A nanobody against a YXWGXW repeat-containing protein

The surface this nanobody covers is a strand of valines and isoleucine, together with nearby tryptophans and loops carrying proline, arginine and lysine. It belongs to a YXWGXW repeat-containing protein from Calditrichota. All structures and outcomes here are computed, and none has been tested in the laboratory.

Target sequence: MKKLSFYIVALIFLSGAFMPARAQIVVKTKPLRPRVVVIKPAQPGSNYVWIAGHWVVKNHRYVWKKGRWVKARPHQKWLNGHWKKNRRGWVWVPGRWMKI

Starting nanobody: QVQLVESGGGLVQAGDSLRLSCAASGRTSSIKDMAWFRQAPGKEREFVAAIDWSDGTLYYADSVRGRFTISKDNAKNTVNLRMNSLKSEDTAIYYCAASLRDDELFVGRTSFYNYWGQGTQVTVSS

The two are predicted to dock like this:
């Protein structure tokens, strides 16, 4: 009794599926920021908070995301992300909501 | 296709104001950003100002910040550049440009823009 050998490489396509952004990779130099003066759009309402332009990880690289207005969360304030230096280089610390 | 037509250029004195307009026509629903660039004799074309067509974010070169104001007329697919406190250094051909992409890192780069007007001359005499 001989089993069929599968010589066909299974093509696992993850096309159109994006993994959630991972918080961190380490880079030797910080990526370029926009080199223009940015004027944020008008606030949509008093219950909105500005999320500043920031980095996210996509395909093992930092990708820039422009700022946007989002609804405030009750009893929380938004803390913007920032670069943190360590021994091996720079890592982006994502923004977060903080209870107050 | 998108067509861009600038108007409003001319000869003015230093300290004067001038208003440029750029009318967009054709497939304007695909436009993401509109911008003004300028080119002085012997220089490369340089970024002046841009507006994100959907959310209204404004962008300025540092050299024109506080003197120039970009705006759009939502009803007419028109972007305007109001230029106050003009200097001889502002003498250039001013070009309107449109991009089908929204990328804040590259909004100041000529290669980011798909469509260009023919330009309008602004001359500032001292």
């Amino acid at each position: 009794m001989k089993k069929l050998s599968f010589y066909i490489v299974a093509l696992i396509f993850l096309s159109g599926a994006f993994m959630p952004a991972r918080a961190q990779i380490v880079v030797k130099t910080k990526p370029l920021r926009p080199r223009v003066v940015v004027i944020k759009p008008a606030q949509p309402g008093s219950n909105y908070v500005w999320i500043a332009g920031h980095w996210v990880v996509k395909n093992h690289r930092y990708v820039w995301k422009k700022g946007r207005w989002v609804k405030a969360r009750p009893h929380q304030k938004w803390l913007n992300g920032h670069w943190k230096k360590n021994r091996r280089g720079w890592v982006w610390v994502p923004g977060r909501w903080m209870k107050i | 296709q998108v067509q861009l037509v600038e108007s409003g250029g001319g000869l003015v004195q230093a300290g004067d104001s001038l208003r440029l307009s750029c009318a967009a026509s054709g497939r304007t629903s695909s436009i993401k950003d509109m911008a003004w660039f300028r080119q002085a004799p012997g220089k490369e074309r340089e970024f002046v100002a841009a507006i994100d067509w959907s959310d209204g974010t404004l962008y300025y070169a540092d050299s024109v910040r506080g003197r120039f104001t970009i705006s759009k007329d939502n009803a007419k697919n028109t972007v305007n550049l109001r230029m106050n406190s003009l200097k001889s250094e502002d003498t250039a051909i001013y070009y309107c440009a449109a991009s089908l992409r929204d990328d804040e890192l590259f909004v100041g780069r000529t290669s980011f823009y798909n469509y260009w007007g023919q330009g309008t001359q602004v001359t500032v005499s001292s």

Numbering runs sequentially along each chain and follows no antibody scheme. At the start, binder Leu58 and Tyr60 form backbone hydrogen bonds with target Ile39 and Val37, as neighboring strands do in a sheet. Framework residues Phe47 and Arg65 rest against target Val36 and Val37. In the binder's CDR2 loop, Asp52 and Asp55 pair with target Lys66, while CDR3 reaches target Trp55 and Trp64. Each step alters the running best, initially this design, and is compared with it.

What does Gly56Ala do in CDR2, where the glycine only grazes target Pro41?

Prediction: The modelled interface is essentially unchanged, and the glycine stays. Alanine also just brushes Pro41, so its methyl group seems to add little.

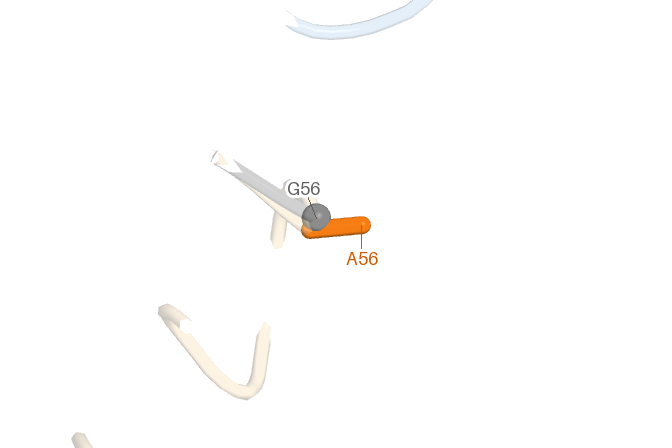
Gly56Ala, with no target residue near enough to draw; close-ups show the old side chain in gray, the new in orange and target residues in blue. Only one of the repeated predictions is pictured each time, with dashes for its possible hydrogen bonds; the text counts only contacts that most of the models share.

Binder Leu58, in CDR2, lies against target Ile39 as well as bonding to its backbone. What follows from Leu58Asn?

Prediction: The predicted effect is strongly negative. The variant cannot be placed reliably on the target. A small polar amide may shelter the strand pairing less well than leucine does.

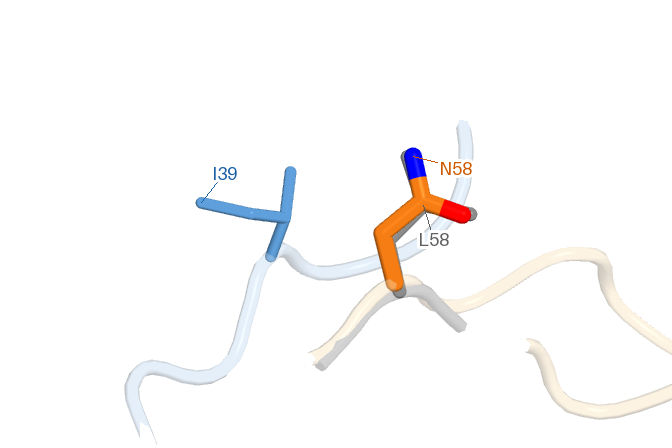
Leu58Asn overlaid on the earlier pose, beside target Ile39.

How does Leu58Trp fare, putting a large aromatic group in place of the leucine that touches target Ile39?

Prediction: It underperforms badly in silico, and no dependable binding arrangement emerges. Tryptophan offers plenty of nonpolar surface, which suggests that hydrophobicity alone is insufficient here.

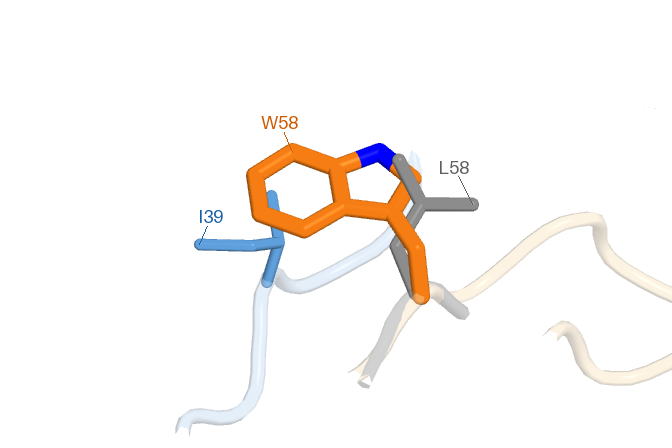
Leu58Trp and target Ile39, shown in the earlier pose.

What about Leu58Phe, a smaller ring at the same contact with target Ile39?

Prediction: This is computed to be highly unfavorable, with the nanobody's placement left uncertain. A rigid, flat ring may fit beside the strand less easily than leucine.

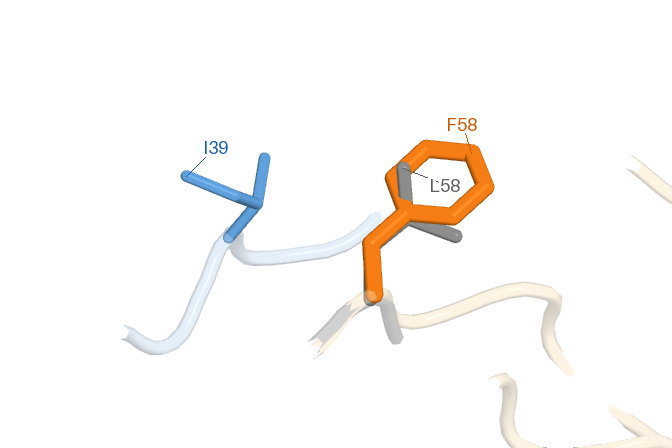
Leu58Phe laid onto the earlier pose, next to target Ile39.

Binder Tyr59, in CDR2, covers target Val36 and Val38 and hydrogen-bonds to target Lys66. What happens with Tyr59Gly?

Prediction: Predicted affinity decreases sharply, and no convincing complex forms in the model. Glycine removes both the ring and its hydroxyl and makes the backbone more flexible, any of which could contribute.

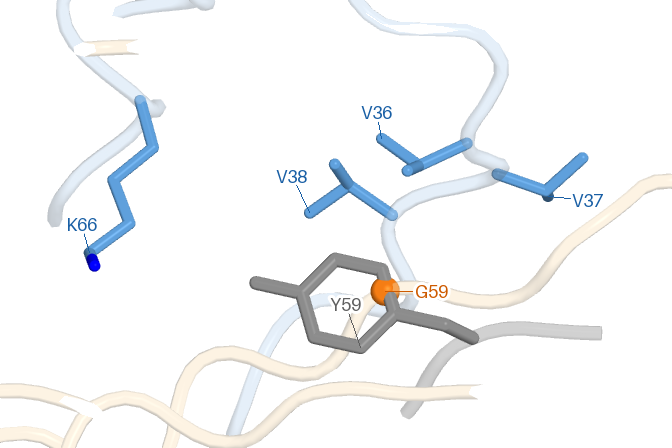
Tyr59Gly with target Val36, Val37, Val38 and Lys66.

What comes of Leu58Thr, which trades the leucine against target Ile39 for a short residue common in strands?

Prediction: The modelled interface deteriorates severely, leaving no trustworthy pose. A preference for strands apparently cannot make up for the lost leucine. The starting design is still the running best.

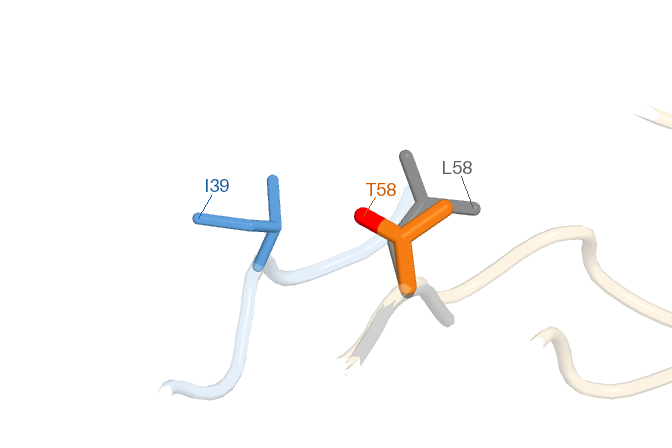
Leu58Thr superimposed on the earlier pose, with target Ile39.

Binder Thr57, in CDR2, touches target Pro41. What is the effect of Thr57Ile?

Prediction: The predicted effect is positive, and this becomes the running best. Isoleucine keeps the Pro41 contact and also reaches target Trp50 and Lys66. It branches like threonine but is larger and has no hydroxyl, which probably suits the two rings and the hydrocarbon part of the lysine.

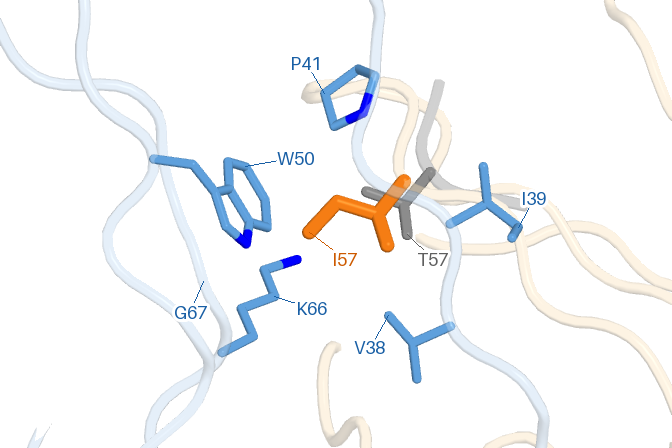
Thr57Ile among target residues including Pro41, Trp50 and Lys66.

With binder Ile57 now against target Pro41, Trp50 and Lys66, what does Ile57Phe do?

Prediction: The two perform about equally in silico, so isoleucine stays. Phenylalanine holds the same partners and adds target Val38. The patch seems to accept either nonpolar shape without rewarding the extra reach.

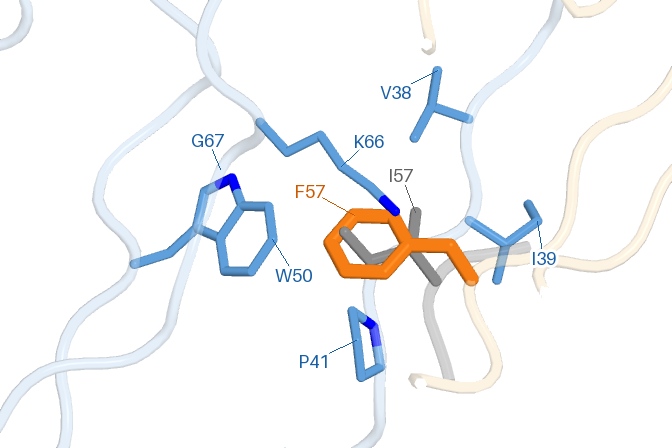
Ile57Phe near target Val38, Pro41, Trp50 and Lys66.

What if Ile57Asp puts a negative charge where isoleucine meets target Pro41, Trp50 and Lys66?

Prediction: Predicted affinity decreases greatly, and the model finds no reliable placement. Although a lysine is nearby, taking a carboxylate out of water to face proline and tryptophan is likely to be costly.

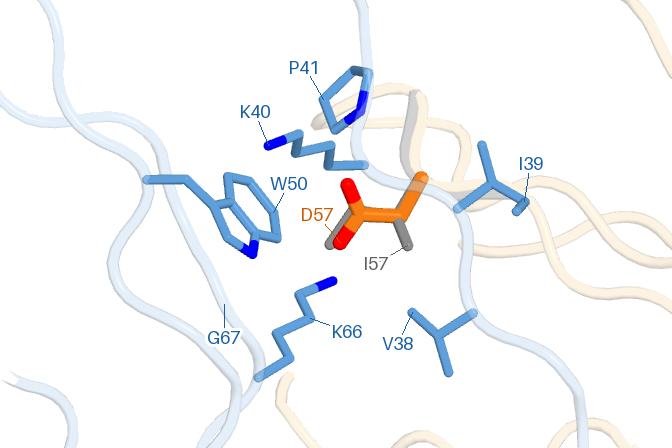
Ile57Asp on the earlier pose, with target neighbors including Pro41, Trp50 and Lys66.

Binder Asp52, in CDR2, forms a salt bridge with target Lys66. How does Asp52Ser compare?

Prediction: The modelled interface improves, and Ser52 joins Ile57 in the running best. Serine hydrogen-bonds to the same lysine. The contacts alone do not explain the gain, but with binder Asp55 and Glu104 also near Lys66, a neutral partner may ease the crowding of negative charge.

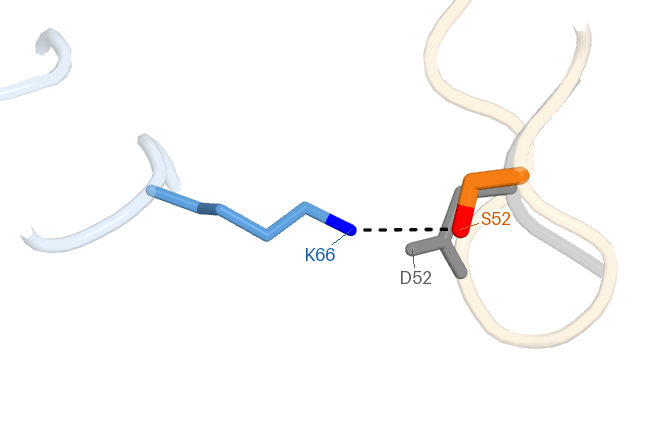
Asp52Ser beside target Lys66.

What does Ile57Tyr bring to the site where isoleucine contacts target Pro41, Trp50 and Lys66?

Prediction: It is computed to be unfavorable and is not kept. Tyrosine retains those contacts and hydrogen-bonds to the backbone of target Gly67. Elsewhere, binder Tyr59 gains a hydrogen bond to target Lys66 while binder Ser52 loses its own, and binder Glu104 meets target Val38. Accommodating the hydroxyl-bearing ring may disturb the arrangement around the lysine.

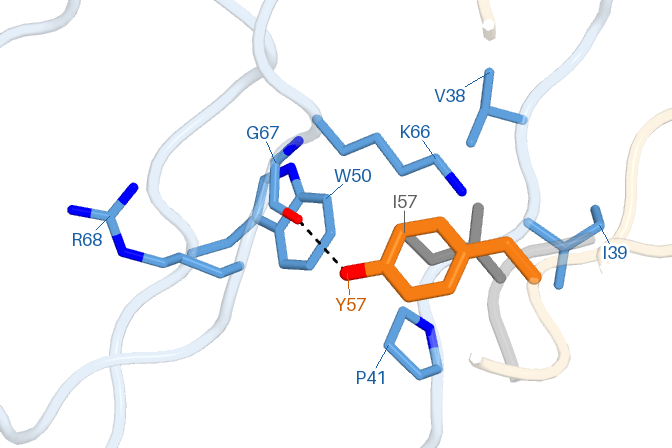
Ile57Tyr with target residues including Pro41, Trp50, Lys66 and Gly67.

Binder Asn114, in CDR3, has no lasting contact with the target. What does Asn114Asp do?

Prediction: The computed effect is neutral, and asparagine remains. Aspartate finds no steady partner either, so the added charge is probably too remote to matter.

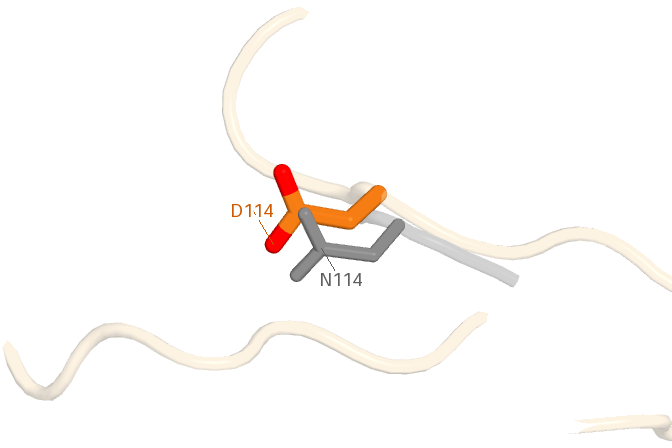
Asn114Asp, with no target residue close enough to show.

In the running best, binder Leu58 engages target Ile39 through backbone hydrogen bonding alone. What happens with Leu58Lys?

Prediction: Predicted affinity holds about level, and leucine is retained. The backbone bond survives, perhaps because flexible lysine fits alongside the strand with its charge in water. The earlier replacements were made without Ile57 and Ser52, however, so the tolerance could also reflect a sturdier surrounding interface.

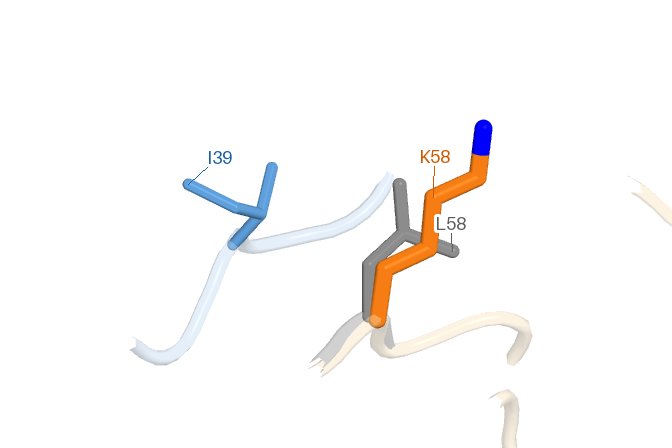
Leu58Lys alongside target Ile39.

Binder Glu104, in CDR3, hydrogen-bonds to target Trp64 and lies against both it and target Lys66. What follows when Glu104Gln removes its charge?

Prediction: The variant underperforms in silico and is set aside. Glutamine preserves those interactions and even touches target Pro34, so lost contacts are no explanation. A negative charge probably helps near target Lys66 and Arg33.

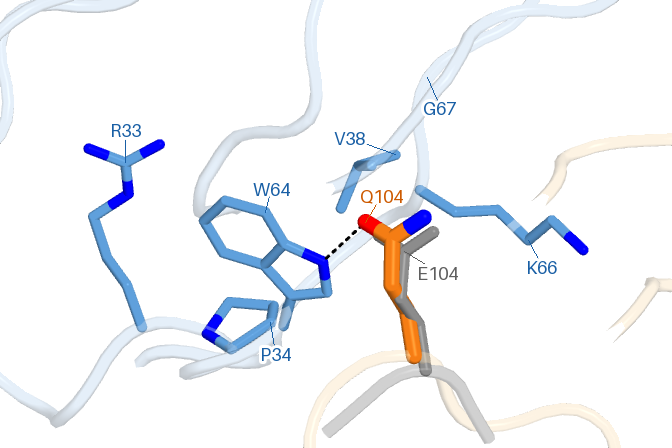
Glu104Gln amid target residues including Arg33, Pro34, Trp64 and Lys66.

How does Glu104Leu fare, with a hydrocarbon replacing the glutamate beside target Trp64 and Lys66?

Prediction: The predicted effect is large and negative, and the complex has no well-defined arrangement. Leucine lacks both the charge and the hydrogen-bonding group, which may be why it costs more than glutamine.

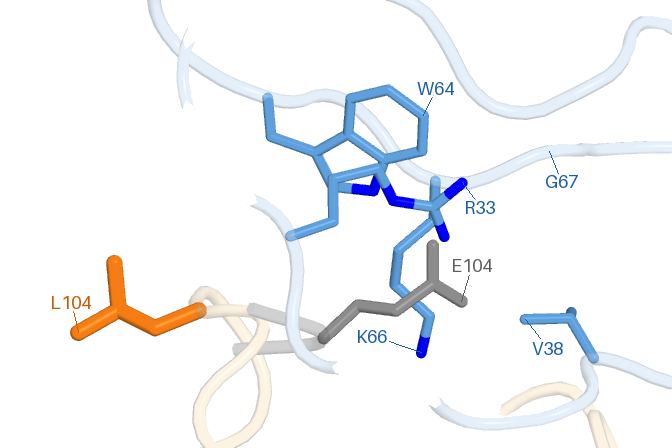
Glu104Leu overlaid on the earlier pose, near target Arg33, Trp64 and Lys66.

Binder Phe106, in CDR3, does not consistently touch the target. What is the result of Phe106Tyr?

Prediction: The model shows little difference, and phenylalanine stays. Tyrosine makes no regular contact either, so its hydroxyl appears to find nothing useful on the target.

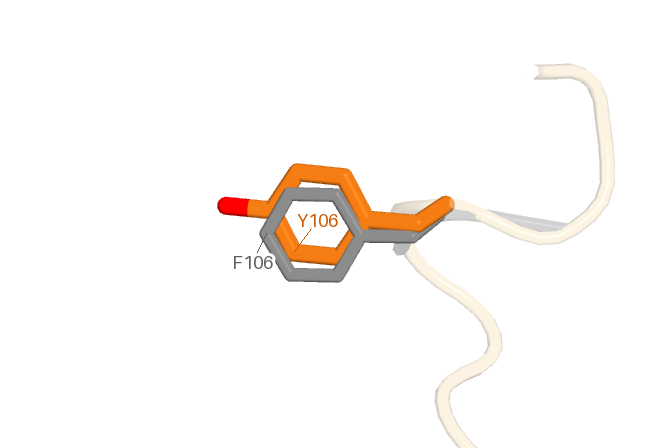
Phe106Tyr, with no target residue within drawing distance.

What does Gly108Asn do at another CDR3 position that lacks a steady target partner?

Prediction: Predicted affinity increases, and the change enters the running best. Asparagine settles against target Val36, while binder Leu105 loses contact with target Pro34. Fuller cover of the valine plausibly outweighs that loss, though replacing glycine may also steady the loop.

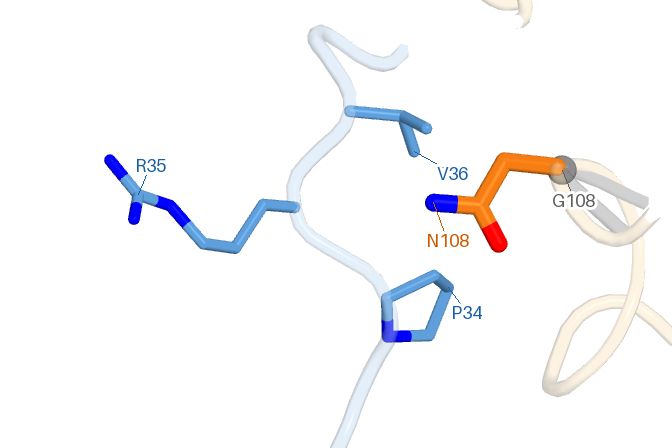
Gly108Asn with target Pro34, Arg35 and Val36.

With Ser52, Ile57 and Asn108 in place, binder Leu58 both rests on target Ile39 and bonds to its backbone. How does Leu58Trp fare in this setting?

Prediction: The modelled interface deteriorates, and leucine stays. This time tryptophan keeps both interactions with Ile39, and the loss is milder than before. The contacts do not account for the penalty, though the bulky ring may fit awkwardly while the rest of the interface holds it in place.

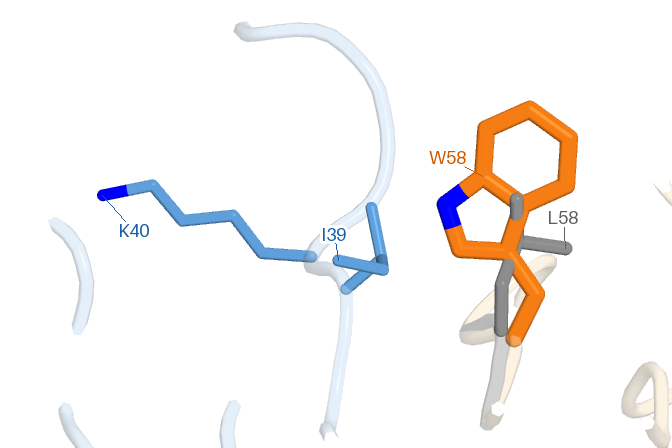
Leu58Trp beside target Ile39 and Lys40.

The best design overall carries Asp52Ser/Thr57Ile/Gly108Asn. It far outperforms the starting nanobody in silico, and its interface is predicted with confidence.

Final nanobody: QVQLVESGGGLVQAGDSLRLSCAASGRTSSIKDMAWFRQAPGKEREFVAAISWSDGILYYADSVRGRFTISKDNAKNTVNLRMNSLKSEDTAIYYCAASLRDDELFVNRTSFYNYWGQGTQVTVSS

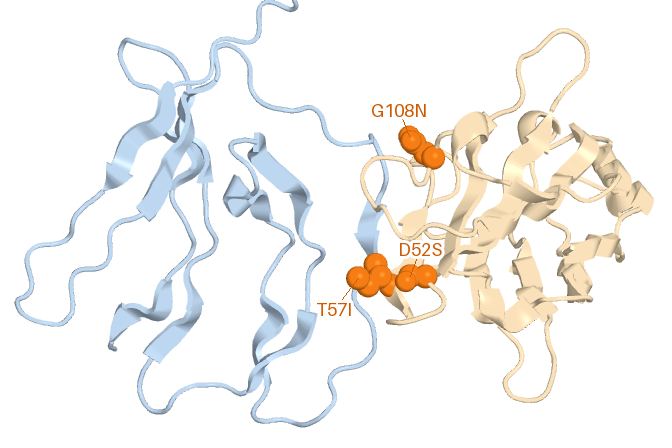
The whole final complex, with the target in pale blue, the binder in pale orange and side chains that differ from the start as orange spheres.

What, then, does this target want from a binder? The predictions favor backbone pairing of binder Leu58 and Tyr60 with target Ile39 and Val37, surrounded by close side-chain packing. Binder Tyr59 covers target Val38, while binder Phe47, Val107 and Asn108 gather around target Val36. At binder position 57, a nonpolar isoleucine or phenylalanine suits target Pro41 and Trp50. Binder Leu105 lies against target Trp55 and Trp64, though no step tests alternatives there.

Around the target's basic residues, the predictions favor selective placement of negative charge. In the final model, binder Asp55 and Asp102 form salt bridges with target Lys66, and binder Glu104 pairs with target Arg33 while hydrogen-bonding to target Trp64. At binder position 52, however, neutral serine is preferred to aspartate.

On the binder, the predictions argue against aspartate or tyrosine at 57, glycine at 59, and glutamine or leucine at 104. At 58 they favor keeping leucine, with lysine tolerated in the one setting tried, and avoiding both short polar side chains and aromatic rings.